Side-chain edits in a minibinder against Paenibacillus HPr

Target, the phosphocarrier protein HPr: MQKTFKITSEDGIHARPATALVNTANKFKSEVFAESGGRKVTMKSILGVLSFGLEPGDTITFLASGEDEAEVMAALEDIMVKEGLGDLHE

Starting binder, 88 residues: GEVRYLTVKTRDRSIPVVLIESKNKDGETIYVLYEYDEKKGRPEKEPLSKIFKIGDDYYAYDPSDEYGKPENRLKVKIEGTSLTVTPQ

The two are predicted to dock like this:
Amino acid sequence: MQKTFKITSEDGIHARPATALVNTANKFKSEVFAESGGRKVTMKSILGVLSFGLEPGDTITFLASGEDEAEVMAALEDIMVKEGLGDLHE
Amino acid sequence: GEVRYLTVKTRDRSIPVVLIESKNKDGETIYVLYEYDEKKGRPEKEPLSKIFKIGDDYYAYDPSDEYGKPENRLKVKIEGTSLTVTPQ
């Protein structure tokens, strides 16, 4: 399962929102990866998420695989949208 | 143990961090990476990553994972004061 978001936050995804996303992903059993700009990193790493250097207009794709993949994807989407980090892009 | 002040380099950003030498449960040397709060002059409480070294290679992993599962590892490069995530 995957979903793509367009970054809308002026600050991108800096350490605080990155921590929130990763801590959320770590609550689930599914493997979760993020992909942007041809690079793929585990969503279980704050450092990995920060390494993208995302800016407004960039895209990030979350990839979740496992028994609770729908649940972790919904939790990540909730953070992205409700915290004003980005909107679902497809 | 050893304390190193580094910068995580991304496309347009430099993030001040501190790398602190530590040990895992088996007594093996690891490093714990924290964001450095320049306004407060101290590390943040929560680590960004744990790191282990094999030869000249560094591998970052989740702070909650004692040993770093292979699927959760990121290869990183530390050159001078710069830390970068190596593309996979």

The site centres on a helical stretch of HPr that presents Ile46, Leu47, Leu50 and Ser51. The starting binder covers this largely hydrophobic patch with Val8, Ile15, Leu33, Leu48, Ser49 and Val85 from its strands and Thr10 from a loop. The rim is more polar: binder Arg11, Asp12 and Arg13 lie near target Asp58, Glu55 and Asp11, while binder Pro87 rests against target Arg39.

All structures and outcomes here come from computational prediction, with no assay behind them. Each variant is compared with the parent sequence, meaning the best design up to that point, and edits always refer to the binder.

1. T10Q/R13K, in summary: predicted binding moves downward. In the parent sequence, these loop positions put Thr10 against target Ser51 and let Arg13 hydrogen-bond to the backbone of target Asp11. The variant cannot be placed reliably on HPr, so its new contacts are unknown. Glutamine may fit less well than the compact threonine, or lysine may miss the hydrogen bond. Neither edit is kept.

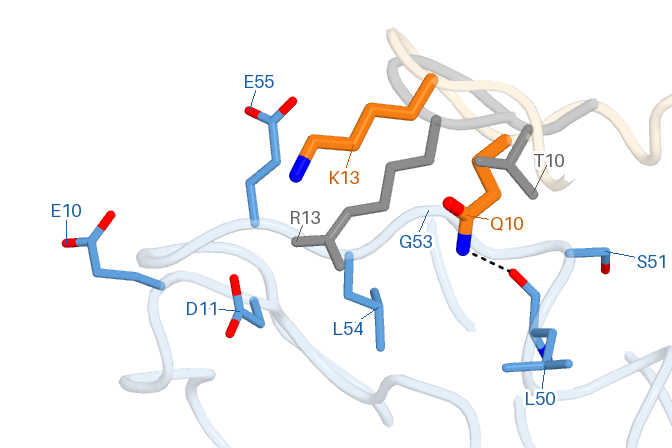
T10Q/R13K near target Asp11, Ser51 and Glu55, with old side chains in gray, new ones in orange and target residues in blue. Here and below, any dashes link polar atoms that lie close in one sampled model; the text counts only contacts that most of the models share.

2. The L48A/L74M variant looks, in the prediction, like a far worse binder than the parent sequence. Binder Leu48 sits on a strand and covers target Ile46 and Leu50, whereas Leu74, on another strand, only grazes target Ser45 and Gly48. No dependable complex emerges. Alanine would plausibly leave hydrophobic surface uncovered, though the longer methionine could share the blame.

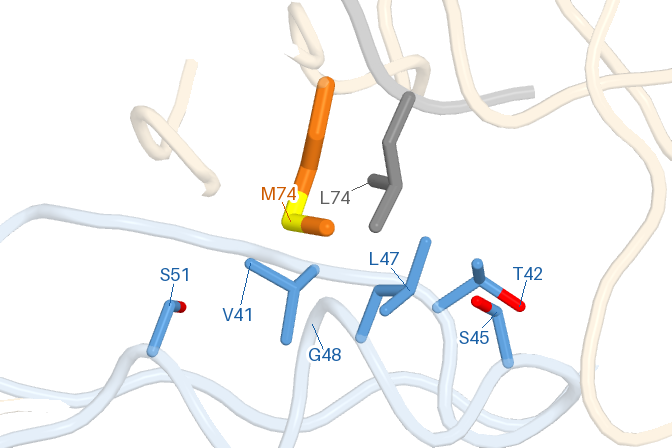
L74M beside target Ser45, Leu47 and Gly48.

3. There is reason to expect that R11L/L74Y makes binding much weaker. Binder Arg11 starts with a salt bridge to target Asp58 and a hydrogen bond to the backbone of target Gly53, and a leucine side chain can supply neither. Tyrosine also brings a large ring to where Leu74 skims the target. Both are possible causes, but the variant's position is too uncertain to check them.

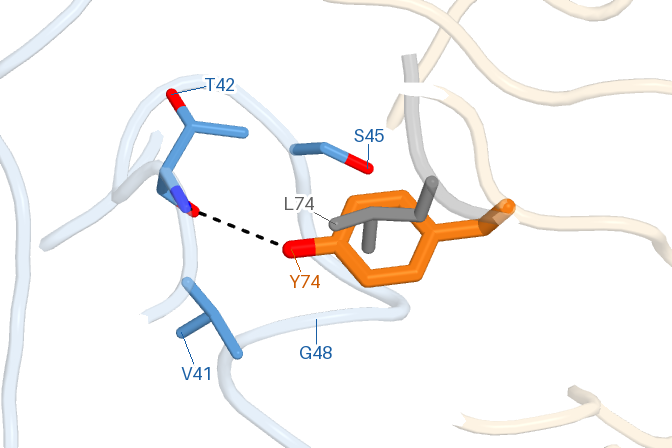
L74Y with target Val41, Thr42, Ser45 and Gly48.

4. Here is the call for T10N/D62L: predicted binding is sharply down. Thr10 gives up its threonine contact with target Ser51, and loop residue Asp62, at the fringe of target Asn26 and Lys44, becomes hydrophobic. There is no trustworthy new geometry to inspect. One reading is that leucine suits this polar edge poorly, although asparagine at position 10 may cost something too.

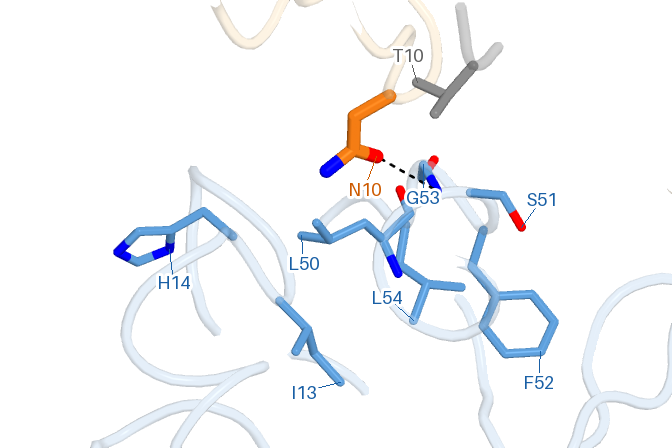
T10N near target Leu50, Ser51 and Gly53.

5. For R13M/L48R, the predicted direction of binding is downward. Methionine lacks the donors with which Arg13 can bond to the backbone of target Asp11, and arginine puts a charge where binder Leu48 meets target Ile46 and Leu50. The binding mode is unresolved, so this double mismatch of polarity is only an inference.

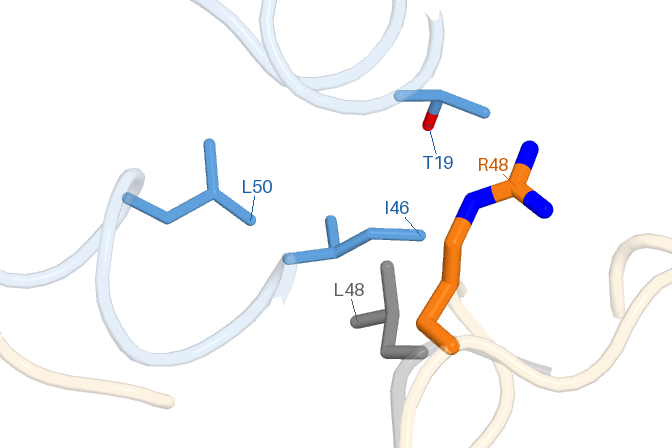
L48R, overlaid on the parent sequence's pose, with target Thr19, Ile46 and Leu50.

6. As modelled, T10H/P47I looks like a worse binder than the parent sequence. Histidine replaces the threonine lying on target Ser51, and isoleucine replaces binder Pro47, a loop residue that just brushes target Ile46. The variant finds no convincing placement. Proline restricts the backbone, so losing it could matter despite its light contact, but that effect cannot be separated from the histidine's.

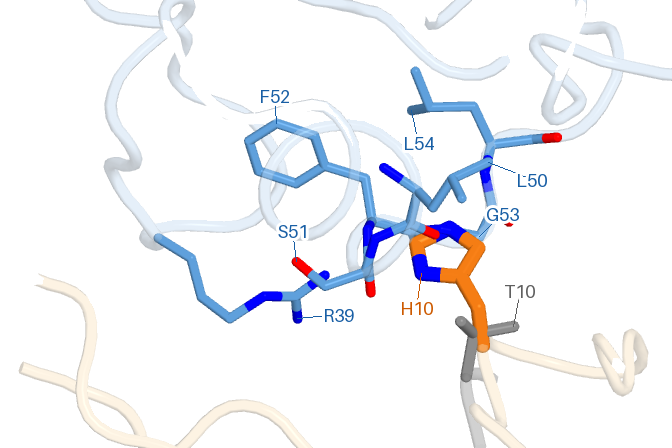
T10H, overlaid on the parent sequence's pose, near target Leu50, Ser51 and Phe52.

7. D62V/V85L can be expected to weaken binding greatly. Strand residue Val85 lies against target Leu47 and Ser51, where leucine's extra carbon may crowd the fit. Valine at position 62, like leucine earlier, offers no polar group to target Asn26 or Lys44. Without a reliable complex, both explanations remain tentative, and the starting design is still the parent sequence.

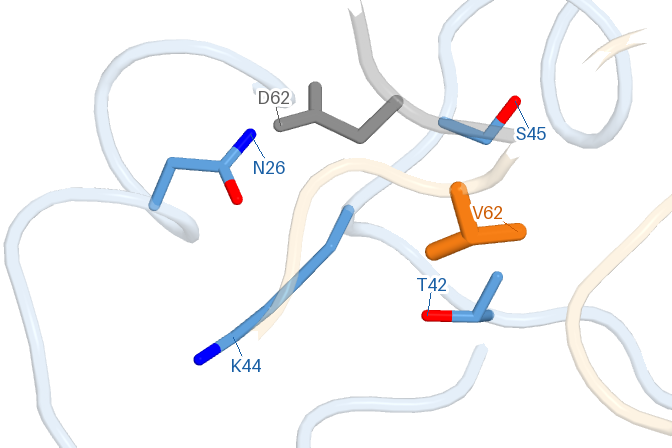
D62V beside target Asn26, Lys44 and Ser45.

8. The call for T10F/R13H is that predicted binding is about flat. Phe10 extends the old Ser51 contact to target Leu47 and Leu50, while His13 gives up the bond to target Asp11 and hardly reaches target His14. Binder Arg11 gains a salt bridge with target Glu55, and binder Leu48 a backbone hydrogen bond with target Leu47. However, Val8 comes off target Leu47 and Leu48 off target Leu50. The gains and losses appear to cancel, and the edits are not carried forward.

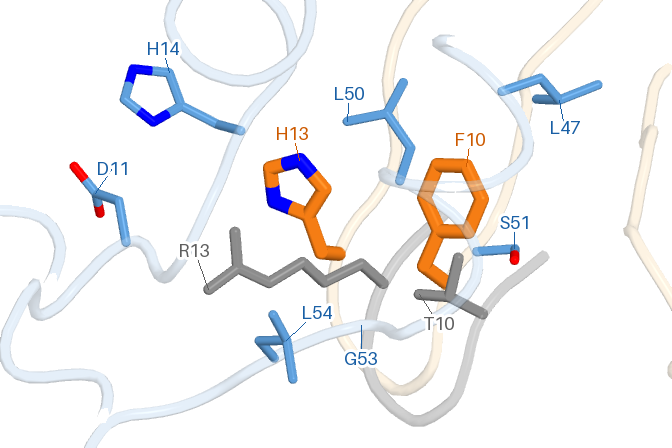
T10F/R13H with target Asp11, His14, Leu47, Leu50 and Ser51.

9. R11P/I15L, in summary: computed binding goes steeply downward. Proline removes the charge that pairs Arg11 with target Asp58, and it constrains the loop. Leucine keeps strand position 15 hydrophobic but alters the shape presented to target Leu50. The proline seems the more drastic change, though no clear binding mode is available to confirm that.

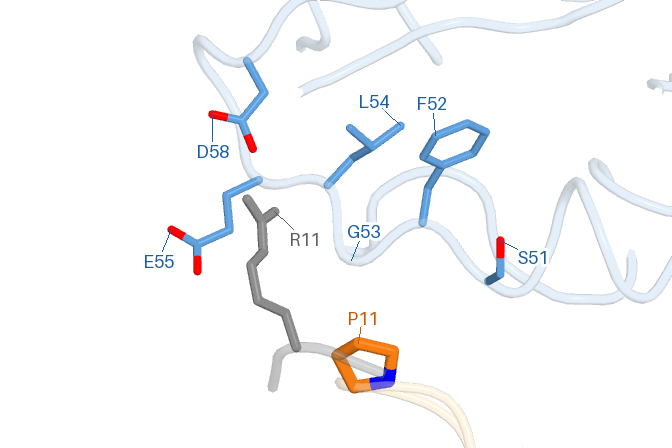
R11P near target Gly53, Glu55 and Asp58.

10. The R11Q/E35K variant is predicted to be a far worse binder than the parent sequence. Glutamine can donate hydrogen bonds but cannot replace the salt bridge to target Asp58. Strand residue Glu35 only skims target Ala15, yet reversing its charge could affect the binder itself. The new contacts are uncertain. Another loss without Arg11 suggests that it matters, although it is never edited alone.

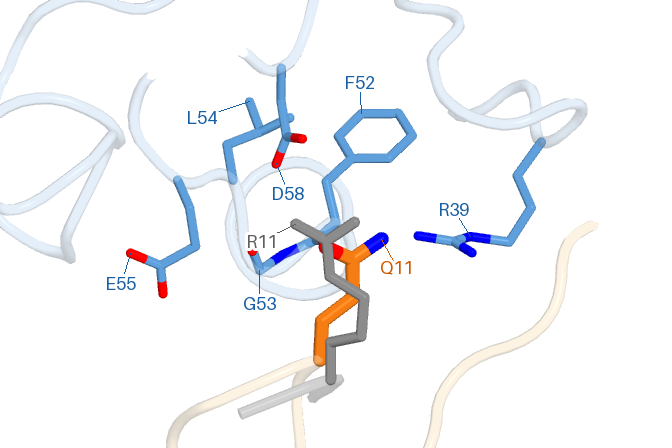
R11Q, overlaid on the parent sequence's pose, with target Gly53, Glu55 and Asp58.

11. There is reason to expect that R13K/P87E leaves binding about where it is. Lys13 loses the backbone hydrogen bond and sits loosely near target Asp11, Gly12 and Leu54. Glu87, in the tail, finds no lasting partner in place of proline's contact with target Arg39. Both old contacts seem dispensable here, which hints that T10Q is the costlier edit in variant 1. The parent sequence stays.

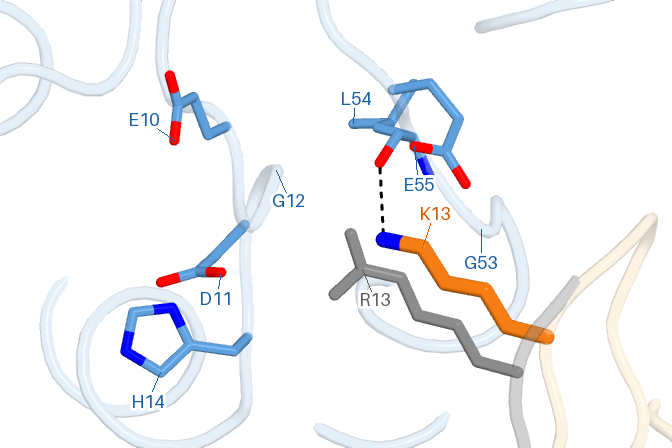
R13K near target Asp11, Gly12 and Leu54.

12. Here is the call for T10I/R11A: modelled binding is down. Isoleucine keeps threonine's branching next to target Ser51 but drops the hydroxyl, and alanine removes the side chain that reaches target Gly53 and Asp58. The loop may lose its polar anchoring, but the complex is too poorly defined to tell.

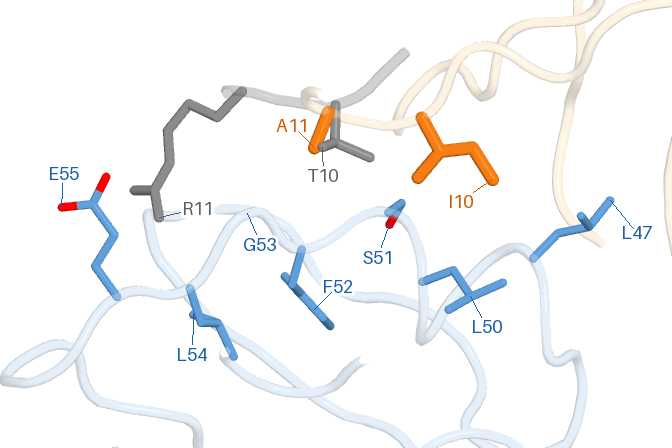
T10I/R11A with target Ser51, Gly53 and Asp58.

13. For V76L/V85W, predicted binding heads far downward. Both strand positions face target Leu47, Val76 marginally and Val85 closely, with the latter also touching target Ser51. Both grow, and the variant has no well-defined seat on HPr. Together with variant 7, this suggests limited room at position 85.

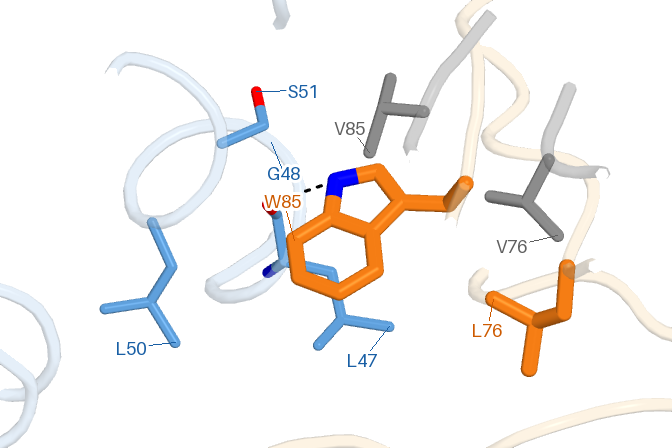
V76L/V85W against target Leu47, Gly48 and Ser51.

14. The D62N/L74V variant looks, by computation, like a far better binder than the parent sequence. Where Asp62 hardly engages, Asn62 hydrogen-bonds to the backbone of target Lys44 and Ile46 and rests against Ile46. Val74 settles onto target Ser45, which leucine only grazes. Binder Asn72 now bonds to target Asn26 and touches Lys44, and the Val85 backbone bonds to target Arg39. Binder Asp12 is no longer close to the like-charged target Glu55, although Arg13 loses its bond to target Asp11. An amide can both donate and accept hydrogen bonds, which suits exposed backbone, and a shorter side chain at 74 may let the surfaces close. The credit belongs to the pair, and this becomes the parent sequence.

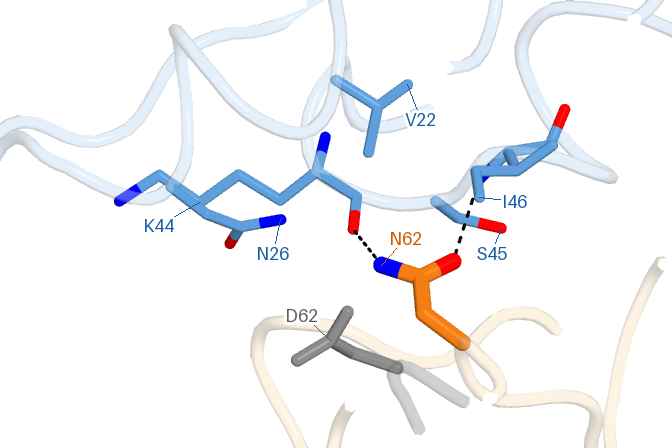
D62N with target Asn26, Lys44, Ser45 and Ile46.

15. V8F/D12R is expected to make binding stronger. Strand residue Val8 touches only target Leu47, while Phe8 spreads across Leu47, Leu50 and Ser51. Asp12 has no steady partner, while Arg12 lies along target Glu55 and forms a salt bridge with Asp58. Binder Ala60 and Val74 gain contacts with target Leu47 and Gly48 respectively, as Thr10 leaves target Gly53 and Asn72 leaves target Lys44. Wider hydrophobic coverage and a charge suited to the acidic rim could both contribute. Both edits join the parent sequence.

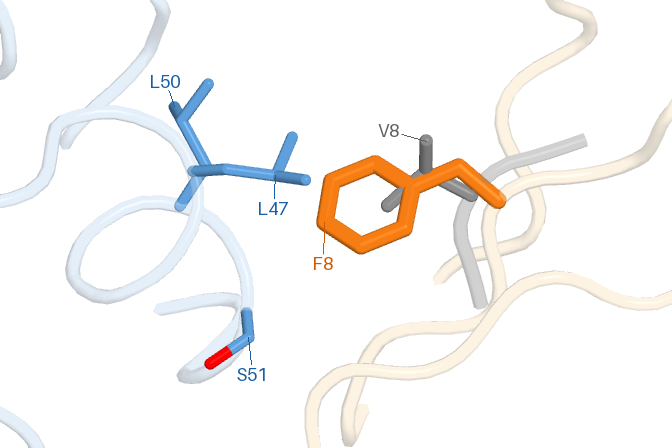
V8F with target Leu47, Leu50 and Ser51.

16. The call for T10I/P87D is that predicted binding is sharply down. Ile10 still touches target Ser51, and Asp87 turns proline's contact with target Arg39 into a salt bridge, so the local contacts do not explain the drop. Elsewhere, binder Asn72 regains target Lys44, but Arg12 loses target Glu55 and Asp58, and Arg13 loses its salt bridge with Glu55. Isoleucine may unsettle that loop, which would fit variant 12, but neither variant isolates it. The edits are dropped.

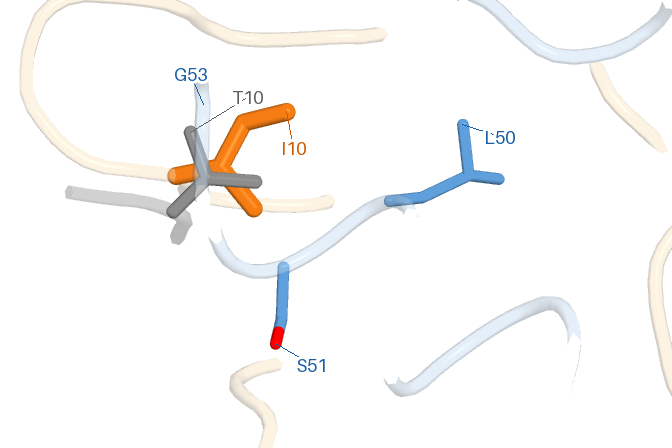
T10I beside target Leu50, Ser51 and Gly53.

17. V74N/Q88Y, in summary: predicted binding moves far downward. Val74 sits against target Ser45 and Gly48, whereas Asn74 makes only glancing contact there. At the binder's C terminus, Tyr88 keeps the backbone bond to target Lys40 and adds packing with Phe33 and Lys40, but loses glutamine's hydrogen bond to Thr42. Binder Asn62 also loses its bonds to the target backbone, and Arg13 its salt bridge. New contacts from binder Arg12, Asn72 and Val85, to target Gly53, Lys44 and Gly48 respectively, do not compensate. Val74 may help hold Asn62 in position, though the tyrosine could also shift the fit. Neither edit is kept.

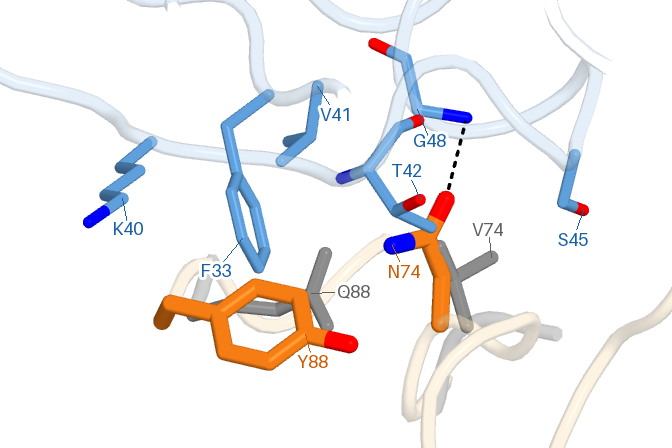
V74N/Q88Y with target Phe33, Lys40, Thr42, Ser45 and Gly48.

The best design overall is variant 15, which carries V8F/D12R/D62N/L74V. Its interface is modelled with confidence, and it is predicted to bind far better than the starting design.

Final sequence: GEVRYLTFKTRRRSIPVVLIESKNKDGETIYVLYEYDEKKGRPEKEPLSKIFKIGDDYYAYNPSDEYGKPENRVKVKIEGTSLTVTPQ

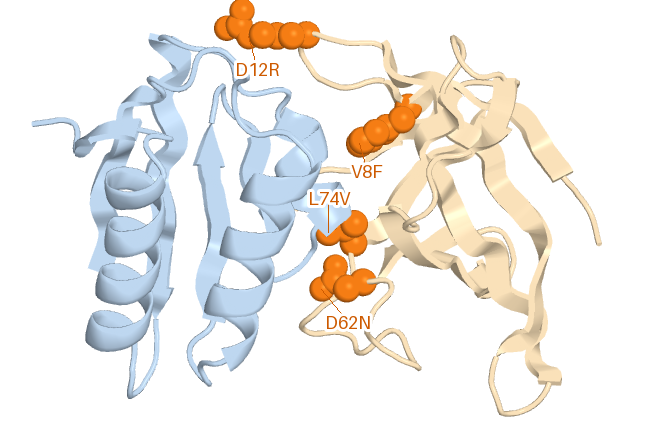
The whole final complex, with HPr in pale blue, the binder in pale orange and the side chains of V8F/D12R/D62N/L74V as orange spheres.

So what does HPr want from a binder? At the centre, the predictions favor close, mostly hydrophobic coverage of target Leu47, Leu50 and Ser51. Binder Phe8 spans that patch, supported by Thr10, Leu33, Ser49, Ala60 and Val85. Where the bulk goes seems to matter: the variant with phenylalanine at position 8 gains, the one with it at 10 breaks even, and both that enlarge Val85 lose heavily.

Beside target Lys44 to Gly48, they favor an amide at binder position 62 to bond with the backbone, paired with a small hydrophobic residue at 74. That pair gives the largest predicted gain. At the acidic rim around target Glu55 and Asp58, they favor a positive loop, with binder Arg12 and Arg13 making the salt bridges and Arg11 bonding through its backbone to target Ser51. Binder Asn72 and Gln88 add hydrogen bonds at the edges.

The predictions argue against replacing binder Arg11, shrinking or charging Leu48, making position 62 hydrophobic, or putting a large or polar residue at 74, with the caveat that each of these comes with a second edit. They also favor judging the whole interface, since a new salt bridge or aromatic contact can accompany a large loss when contacts elsewhere come apart.